# Mutating a nanobody against an archaeal DUF5658 protein

A phenylalanine in a loop stood out at the site on the target, a DUF5658 domain-containing protein from Archaea: all three CDRs of the starting nanobody touched it. A strand ran just before it, and helices lay around it. The structures here are models, and every effect on binding was calculated rather than measured.

Target: MRIPGNIEGIAYRLVAVGIALDHLSTRIGLLNPLIREFNPFTVNLAQNSLWPPFDAFMLSVAIAIPALFIRKTRLDGRKVMLLFPLIFGAARLGAALHNFALIILWA

Starting nanobody: QVQLVESGGGSVQPGGSLRLSCVVSGYTYSISAVGWFRQVPGKGLEWVSGIDVKSGITYYADSVKGRFTISQDNAKNTVYLQMNSLKPEDTAMYYCAAADNPYGHLVYFDYWGKGTQVTVSS

In silico complex, binder last:
């Protein structure tokens, strides 16, 4: 791992934390019977017990592929591969924050 | 203000069918989801089915999947629940509910109708 606080480390922590909090906030939110999941991708995966394994795979890919590309190539701009974990992580964190807001406002 | 009026409840024998209707009136352009909940006296509310009114995507509880169908008629601002192969355990007060949360994947149902009774018995 490169120096703490660099863009690579930030990207991997963001995607890991984003996914974890999205799962936690969703499980807590669904304890309220008046809160339901209306994302067809997530609902389909969860109904088949596949949501956690799918996101474990996505997390692995979001870290392993950029890390290998950055270390195995000398291309200028190779850190552009970090856009995926950054964007995906930010989206998942945003979803988690939305879920926590619902939990708090309707607790 | 949003108002929800259910109709179509009644008594049927096991294996029978009913169609519930929910007319949504008032400030409806902000409504993102409509759903059906049911309650047996002395029990908590149970989610039955829902529809994302903008995309048309439908959702079902496992207990009703394959037997119940939710649909909408936007021209009439009405959501339907077609209930087939009814069982005695489907006996409950059925409530229509609506959510006006246009963002995120979890929604909260904060508008409610008065309910319509469904009774399945010999």
């Amino acid at each position: 791992m490169r120096i703490p606080g660099n863009i690579e480390g930030i990207a991997y922590r963001l995607v890991a934390v984003g996914i974890a909090l999205d799962h936690l906030s969703t499980r807590i939110g669904l304890l309220n019977p008046l809160i339901r999941e209306f994302n067809p991708f997530t609902v389909n995966l969860a109904q088949n017990s596949l949501w956690p394994p799918f996101d474990a795979f996505m997390l692995s890919v979001a870290i392993a592929i950029p890390a290998l590309f950055i270390r195995k190539t000398r291309l200028d701009g190779r850190k552009v591969m970090l856009l995926f974990p950054l964007i995906f992580g930010a989206a998942r964190l945003g979803a988690a924050l939305h879920n926590f807001a619902l939990i708090i406002l309707w607790a | 203000q949003v108002q929800l009026v259910e109709s179509g409840g009644g008594s049927v024998q096991p294996g029978g069918s009913l169609r519930l209707s929910c007319v949504v009136s008032g400030y409806t352009y902000s409504i993102s989801a409509v759903g059906w909940f049911r309650q047996v006296p002395g029990k908590g509310l149970e989610w039955v089915s829902g529809i994302d009114v903008k995309s048309g995507i439908t959702y079902y509880a496992d207990s009703v999947k394959g037997r119940f169908t939710i649909s909408q008629d936007n021209a009439k601002n009405t959501v339907y629940l077609q209930m087939n192969s009814l069982k005695p355990e489907d006996t409950a007060m059925y409530y229509c509910a609506a959510a006006d949360n246009p963002y995120g994947h979890l929604v909260y149902f904060d508008y409610w109708g008065k309910g319509t009774q469904v009774t399945v018995s010999s």

Numbering is sequential along each chain, not by an antibody scheme. The phenylalanine was target F38, and the binder's CDR3 paired backbone to backbone with target L34, R36 and F38. Each variant was built on and compared with the reference, the best design up to that point.

## 1. Position 108

Mutating Y to I at binder position 108, in CDR3, was predicted to be tolerated, and the reference stayed. Isoleucine kept tyrosine's contacts with target L34, I35 and W106 and added L102, suggesting that this hydrophobic patch did not require a ring.

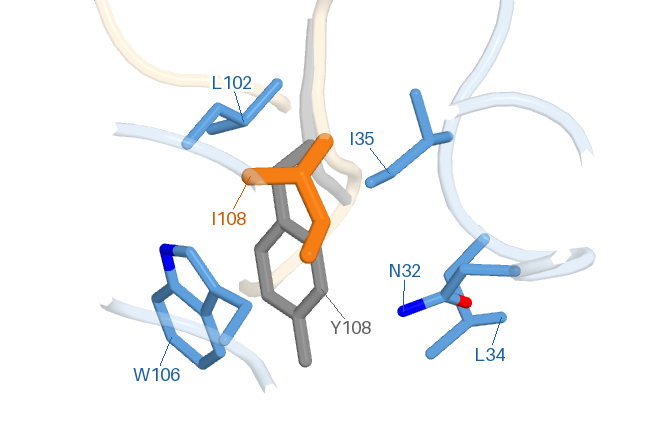
Y to I at 108 near target L34, I35, L102 and W106, with the old side chain gray, the new one orange and target residues blue. These views use one predicted model apiece and draw its polar contacts as dashes; the text counts only contacts that most of the models share.

## 2. Position 107

V to W at position 107 gave a poorer predicted binder and was dropped. Valine had lain against target F38 while its backbone bonded to target R36. The variant could not be placed reliably; the indole may have crowded the paired backbones.

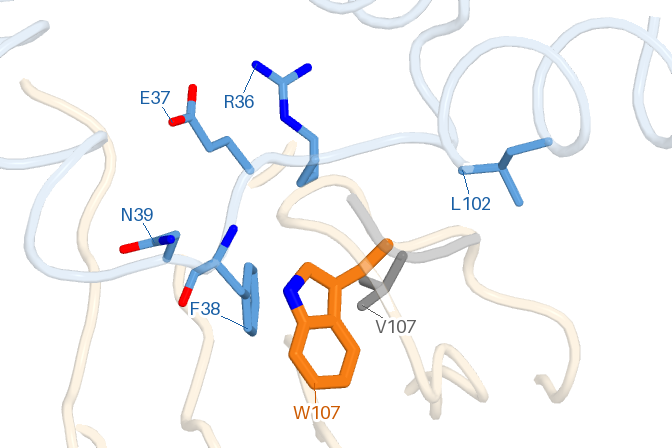
V to W at 107 near target R36, E37 and F38.

## 3. Positions 100 and 108

D to L at position 100 with Y to L at position 108 left predicted binding about level, and neither was kept. Position 100 had no consistent target contact either way. L108 preserved the packing with target L34, I35 and W106, again suggesting that an aliphatic side chain sufficed.

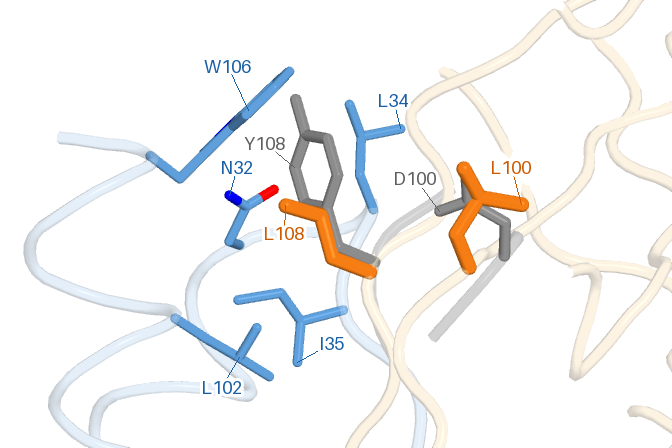
D to L at 100 and Y to L at 108, with target L34, I35 and W106.

## 4. Position 109

F to Y at position 109 was predicted to be damaging and was discarded. The CDR3 phenylalanine had rested against target R36 and F38, with its backbone bonded to target L34. No dependable pose emerged for tyrosine, whose hydroxyl may have lacked room.

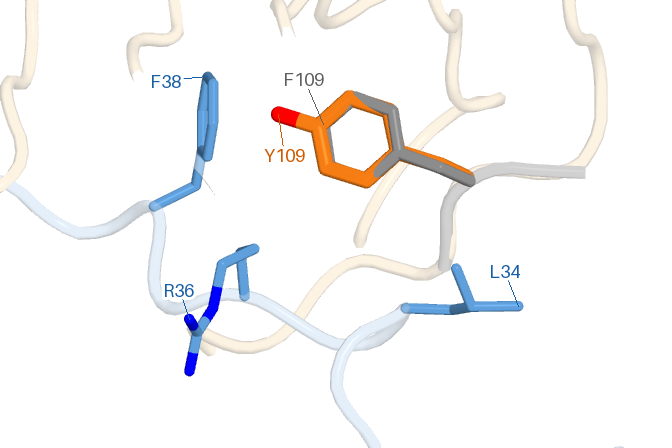
F to Y at 109 near target L34, R36 and F38.

## 5. Position 110

With D to K at position 110, the nanobody was predicted to bind better and became the reference. Aspartate had only grazed target W106, whereas lysine lay against it. Removing a carboxylate from beside the indole may have helped. Elsewhere, binder Y59 gained contact with target P40 and binder Y103 with target H98, while binder H105 formed a hydrogen bond to target T26.

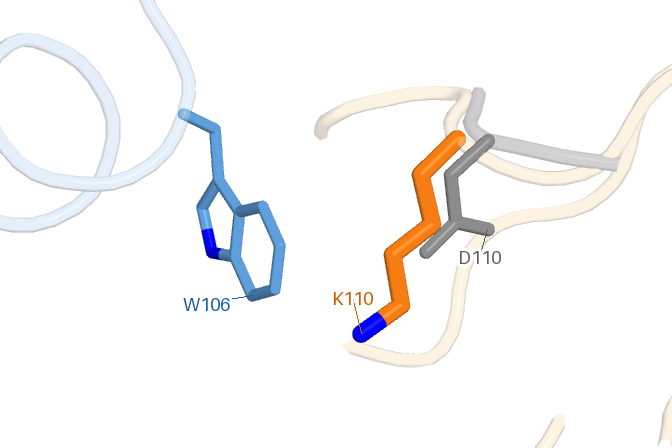
D to K at 110 beside target W106.

## 6. Position 110

K to A at position 110 was predicted to be neutral, so lysine remained. Alanine also contacted target W106. The earlier gain therefore probably came from losing aspartate rather than from lysine's charge or length.

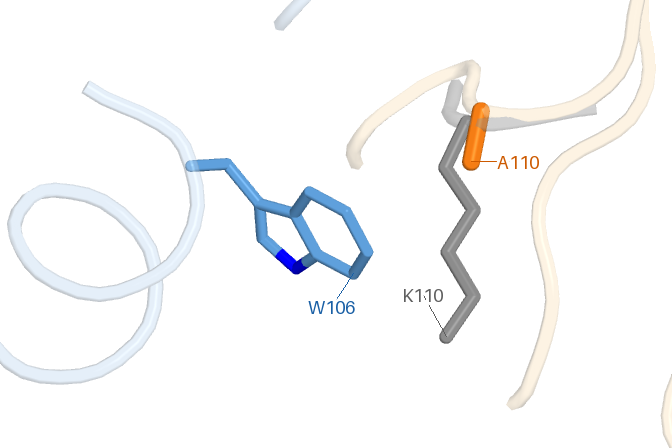
K to A at 110 beside target W106.

## 7. Positions 52 and 108

D to Y at position 52, in CDR2, with Y to W at position 108 made the nanobody less likely to bind, by the model. Both were dropped. D52 had skimmed target F38, and Y108 had covered target L34, I35 and W106, hydrogen bonding to the W106 backbone. The new pose was uncertain, and either enlargement could have been responsible.

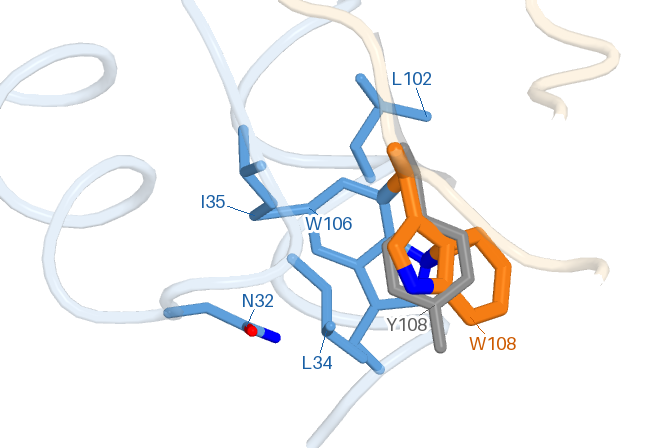
Y to W at 108 near target L34, I35, L102 and W106.

## 8. Positions 101 and 107

Combining N to S at position 101 with V to A at position 107 was predicted to be damaging, and the reference stood. N101 had only brushed target H98 and L102, while V107 had pressed against target F38. Lost packing at 107 was a plausible cause, but the pose was unreliable and the mutations were not separated.

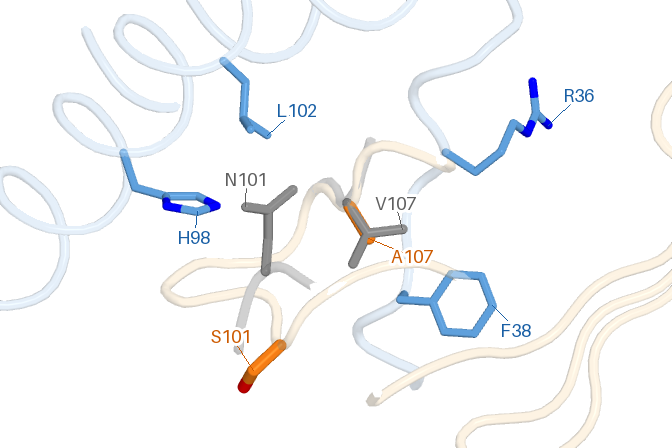
N to S at 101 and V to A at 107, with target R36, F38, H98 and L102.

## 9. Positions 109 and 110

F to G at position 109 with K to G at position 110 produced a far poorer predicted binder, which was set aside. The side chains that had met target R36, F38 and W106 were gone, and the model found no convincing pose. Consecutive glycines may also have loosened the backbone pairing with target L34.

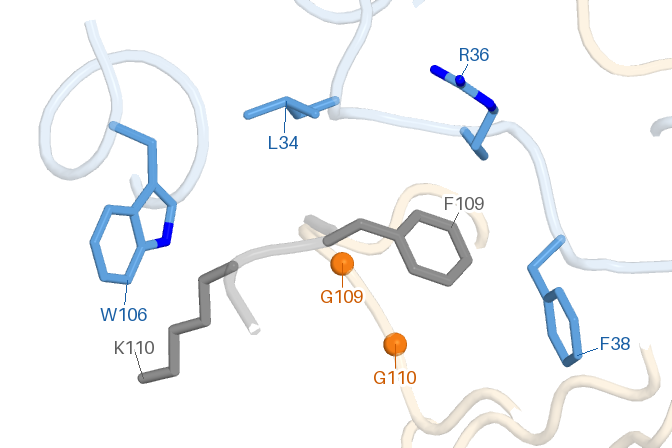
F to G at 109 and K to G at 110, with target L34, R36, F38 and W106.

## 10. Position 109

F to W at position 109 was predicted to be severely damaging and was not kept. As with tyrosine, no trustworthy pose was obtained. Both results suggested that the space beside target R36 and F38 fitted phenylalanine with little to spare.

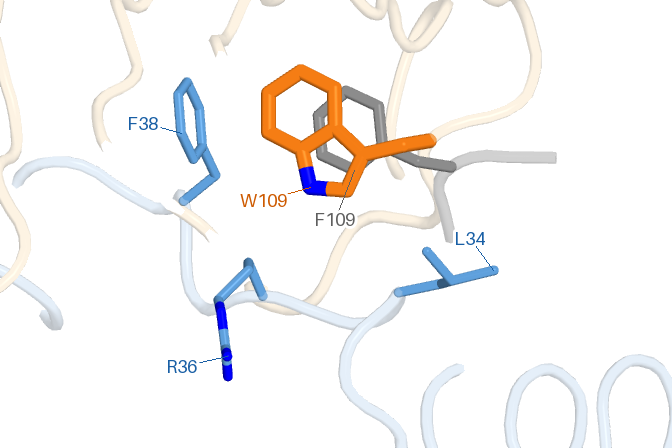
F to W at 109 near target L34, R36 and F38.

## 11. Positions 59 and 101

Y to F at position 59, in CDR2, with N to T at position 101 was predicted to be advantageous, and the pair entered the reference. F59 lost tyrosine's hydrogen bond to the target F38 backbone but still met target F38, P40 and V43, a nonpolar surface suited to a plain ring. T101 remained peripheral.

In the binder framework, W47 gained contact with target F38, and the Y60 backbone bonded to target Q47. The binder's Y103 and H105 lost the contacts gained in variant 5. Neither mutation could be credited alone.

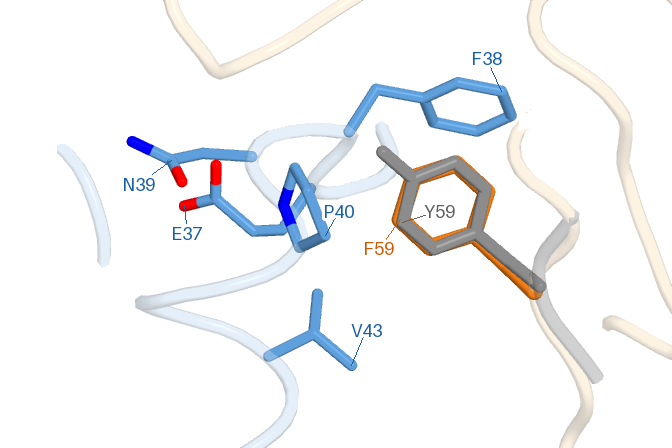
Y to F at 59 near target F38, P40 and V43.

## 12. Position 52

After D to L at position 52, the nanobody was predicted to bind far worse, so aspartate stayed. Leucine made fuller contact with target F38, but binder F37 lost target R36 and binder Y60 lost its bond to target Q47. The added nonpolar bulk may have displaced the framework.

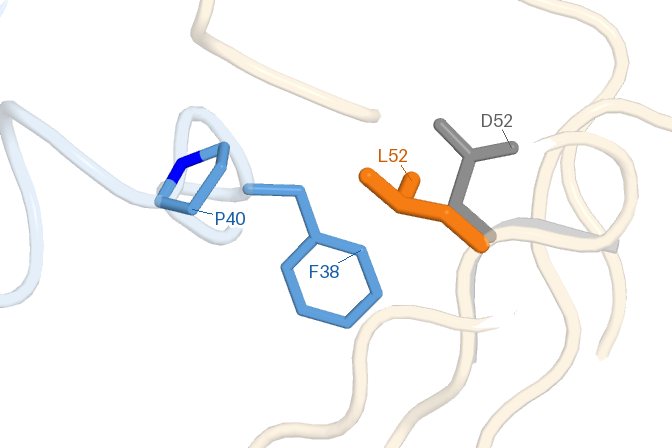
D to L at 52 near target F38 and P40.

## 13. Positions 57 and 103

I to G at position 57, in CDR2, with Y to F at position 103, in CDR3, gave a poorer predicted binder and was dropped. Glycine gave up isoleucine's contact with target P40. F103 settled against target G94 and H98, where tyrosine had only grazed H98. Binder F37, W47 and Y60 lost target contacts, perhaps outweighing that gain, but neither mutation was isolated.

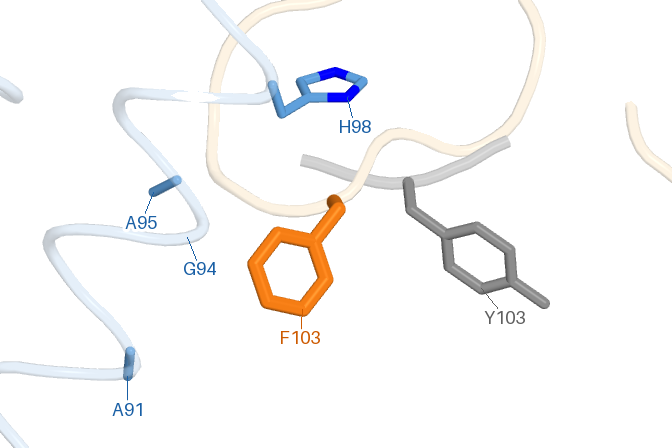
Y to F at 103 near target G94, A95 and H98.

## 14. Position 59

F to L at position 59 was predicted to be damaging, and phenylalanine was retained. Leucine reached target F38 and V43 but not P40, and binder F37, W47 and Y60 again lost contacts. An aromatic ring appeared to span this patch better.

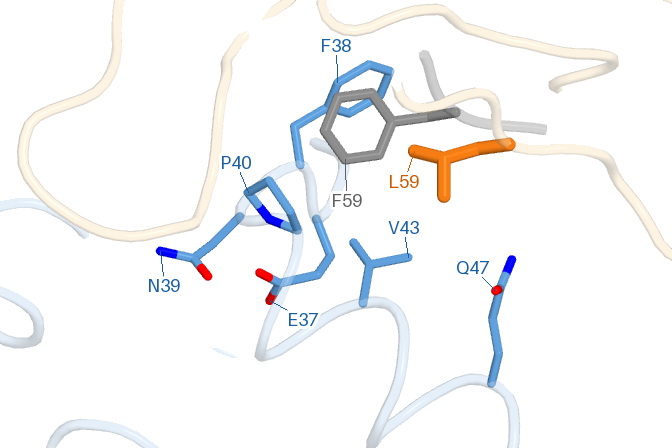
F to L at 59 near target F38, P40 and V43.

## 15. Position 103

Y to S at position 103 made the nanobody far more likely to bind, by the model, and set a new reference. Tyrosine had lightly touched target H98; serine lightly touched target F38, and binder P102 now lay against target H98. These contacts hardly explained so large a gain. Removing the ring may have let CDR3 settle differently.

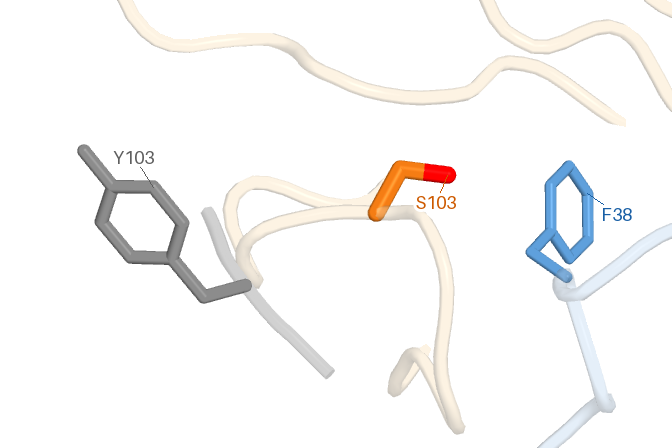
Y to S at 103 near target F38, with the old binder laid onto the new pose.

## 16. Positions 104 and 105

G to Y at position 104 with H to R at position 105 yielded a better predicted binder, and both CDR3 mutations were carried forward. Glycine had skirted target E37, F38 and N39. Y104 lay against target A95 and H98 and hydrogen bonded to the G94 and A95 backbone, while its own backbone bonded to target N39.

In the preceding reference, H105 had contacted target A95 and H98 and paired with the F38 backbone. R105 kept these contacts, added salt bridges to target D22 and E37, and hydrogen bonded to target T26. A long cation suited that acidic pair, although the gain could not be divided between the mutations.

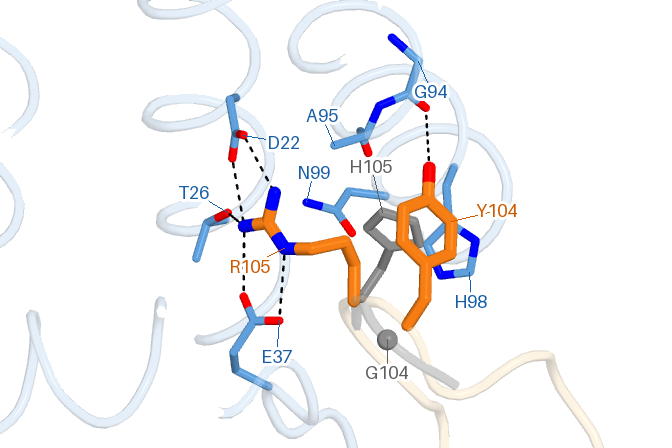
G to Y at 104 and H to R at 105, with target D22, T26, E37, A95 and H98.

## 17. Position 106

L to Y at binder position 106 was predicted to be highly damaging and was discarded. Leucine had nestled among target T26, L30, I35, E37 and N99. Tyrosine added target G29, R36 and a hydrogen bond to the T26 backbone, but lost L30. Binder F37 and Y108 also lost contacts with target R36 and L102, respectively. The ring was probably too large for the pocket.

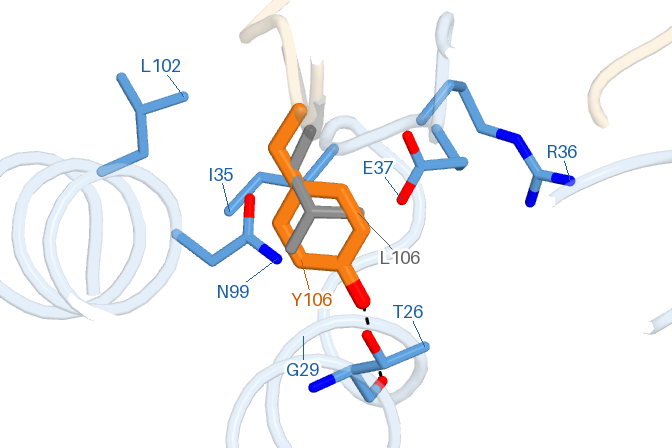
L to Y at 106 among target T26, G29, I35, E37 and N99.

## 18. Positions 105 and 108

With R to G at position 105 and Y to S at position 108, the nanobody was predicted to bind far worse, and the reference held. G105 kept only the backbone pairing with target F38, forfeiting the salt bridges. S108 retained target L102 and W106 but lost L34 and I35, and binder Y104 lost its bond to target N39. Either truncation could have contributed.

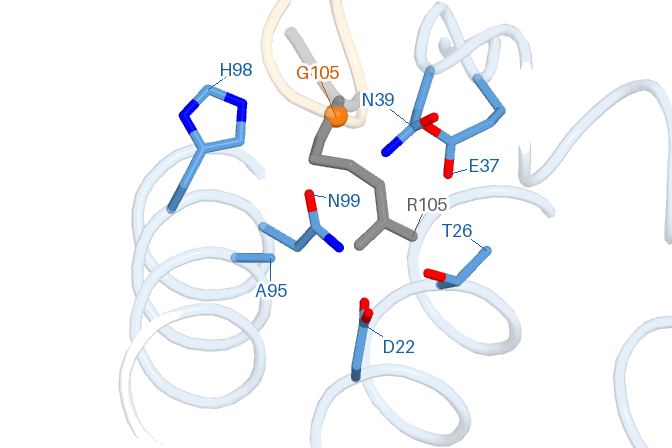
R to G at 105 near target D22, T26 and E37.

## The final design

Variant 16 was the best overall, a far better predicted binder than the start, with a confidently modelled interface. It carried Y to F at 59, N to T at 101, Y to S at 103, G to Y at 104, H to R at 105 and D to K at 110.

Final nanobody: QVQLVESGGGSVQPGGSLRLSCVVSGYTYSISAVGWFRQVPGKGLEWVSGIDVKSGITFYADSVKGRFTISQDNAKNTVYLQMNSLKPEDTAMYYCAAADTPSYRLVYFKYWGKGTQVTVSS

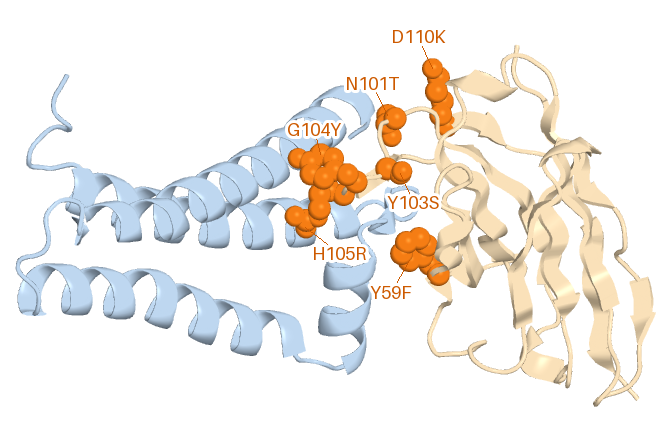
The final complex, with the target pale blue, the binder pale orange and side chains that differ from the start as orange spheres.

## What the predictions favored

The predictions favored a CDR3 paired through binder positions 105, 107 and 109 with the backbone of target F38, R36 and L34. Closely fitting nonpolar side chains accompanied this pairing: leucine at 106 near target L30 and I35, and valine at 107 and phenylalanine at 109 against target F38. Position 108 accepted tyrosine, isoleucine or leucine.

Arginine at binder 105, facing target D22 and E37, was favored jointly with tyrosine at 104. So were serine at 103, lysine or alanine at 110 beside target W106, and an aromatic ring at 59 across target F38, P40 and V43.

The modelled results argued against larger rings at binder 106, 107 or 109, leucine at 52 or 59, tyrosine at 103 and aspartate at 110. New local contacts did not improve predicted binding in the variants that also lost framework contacts.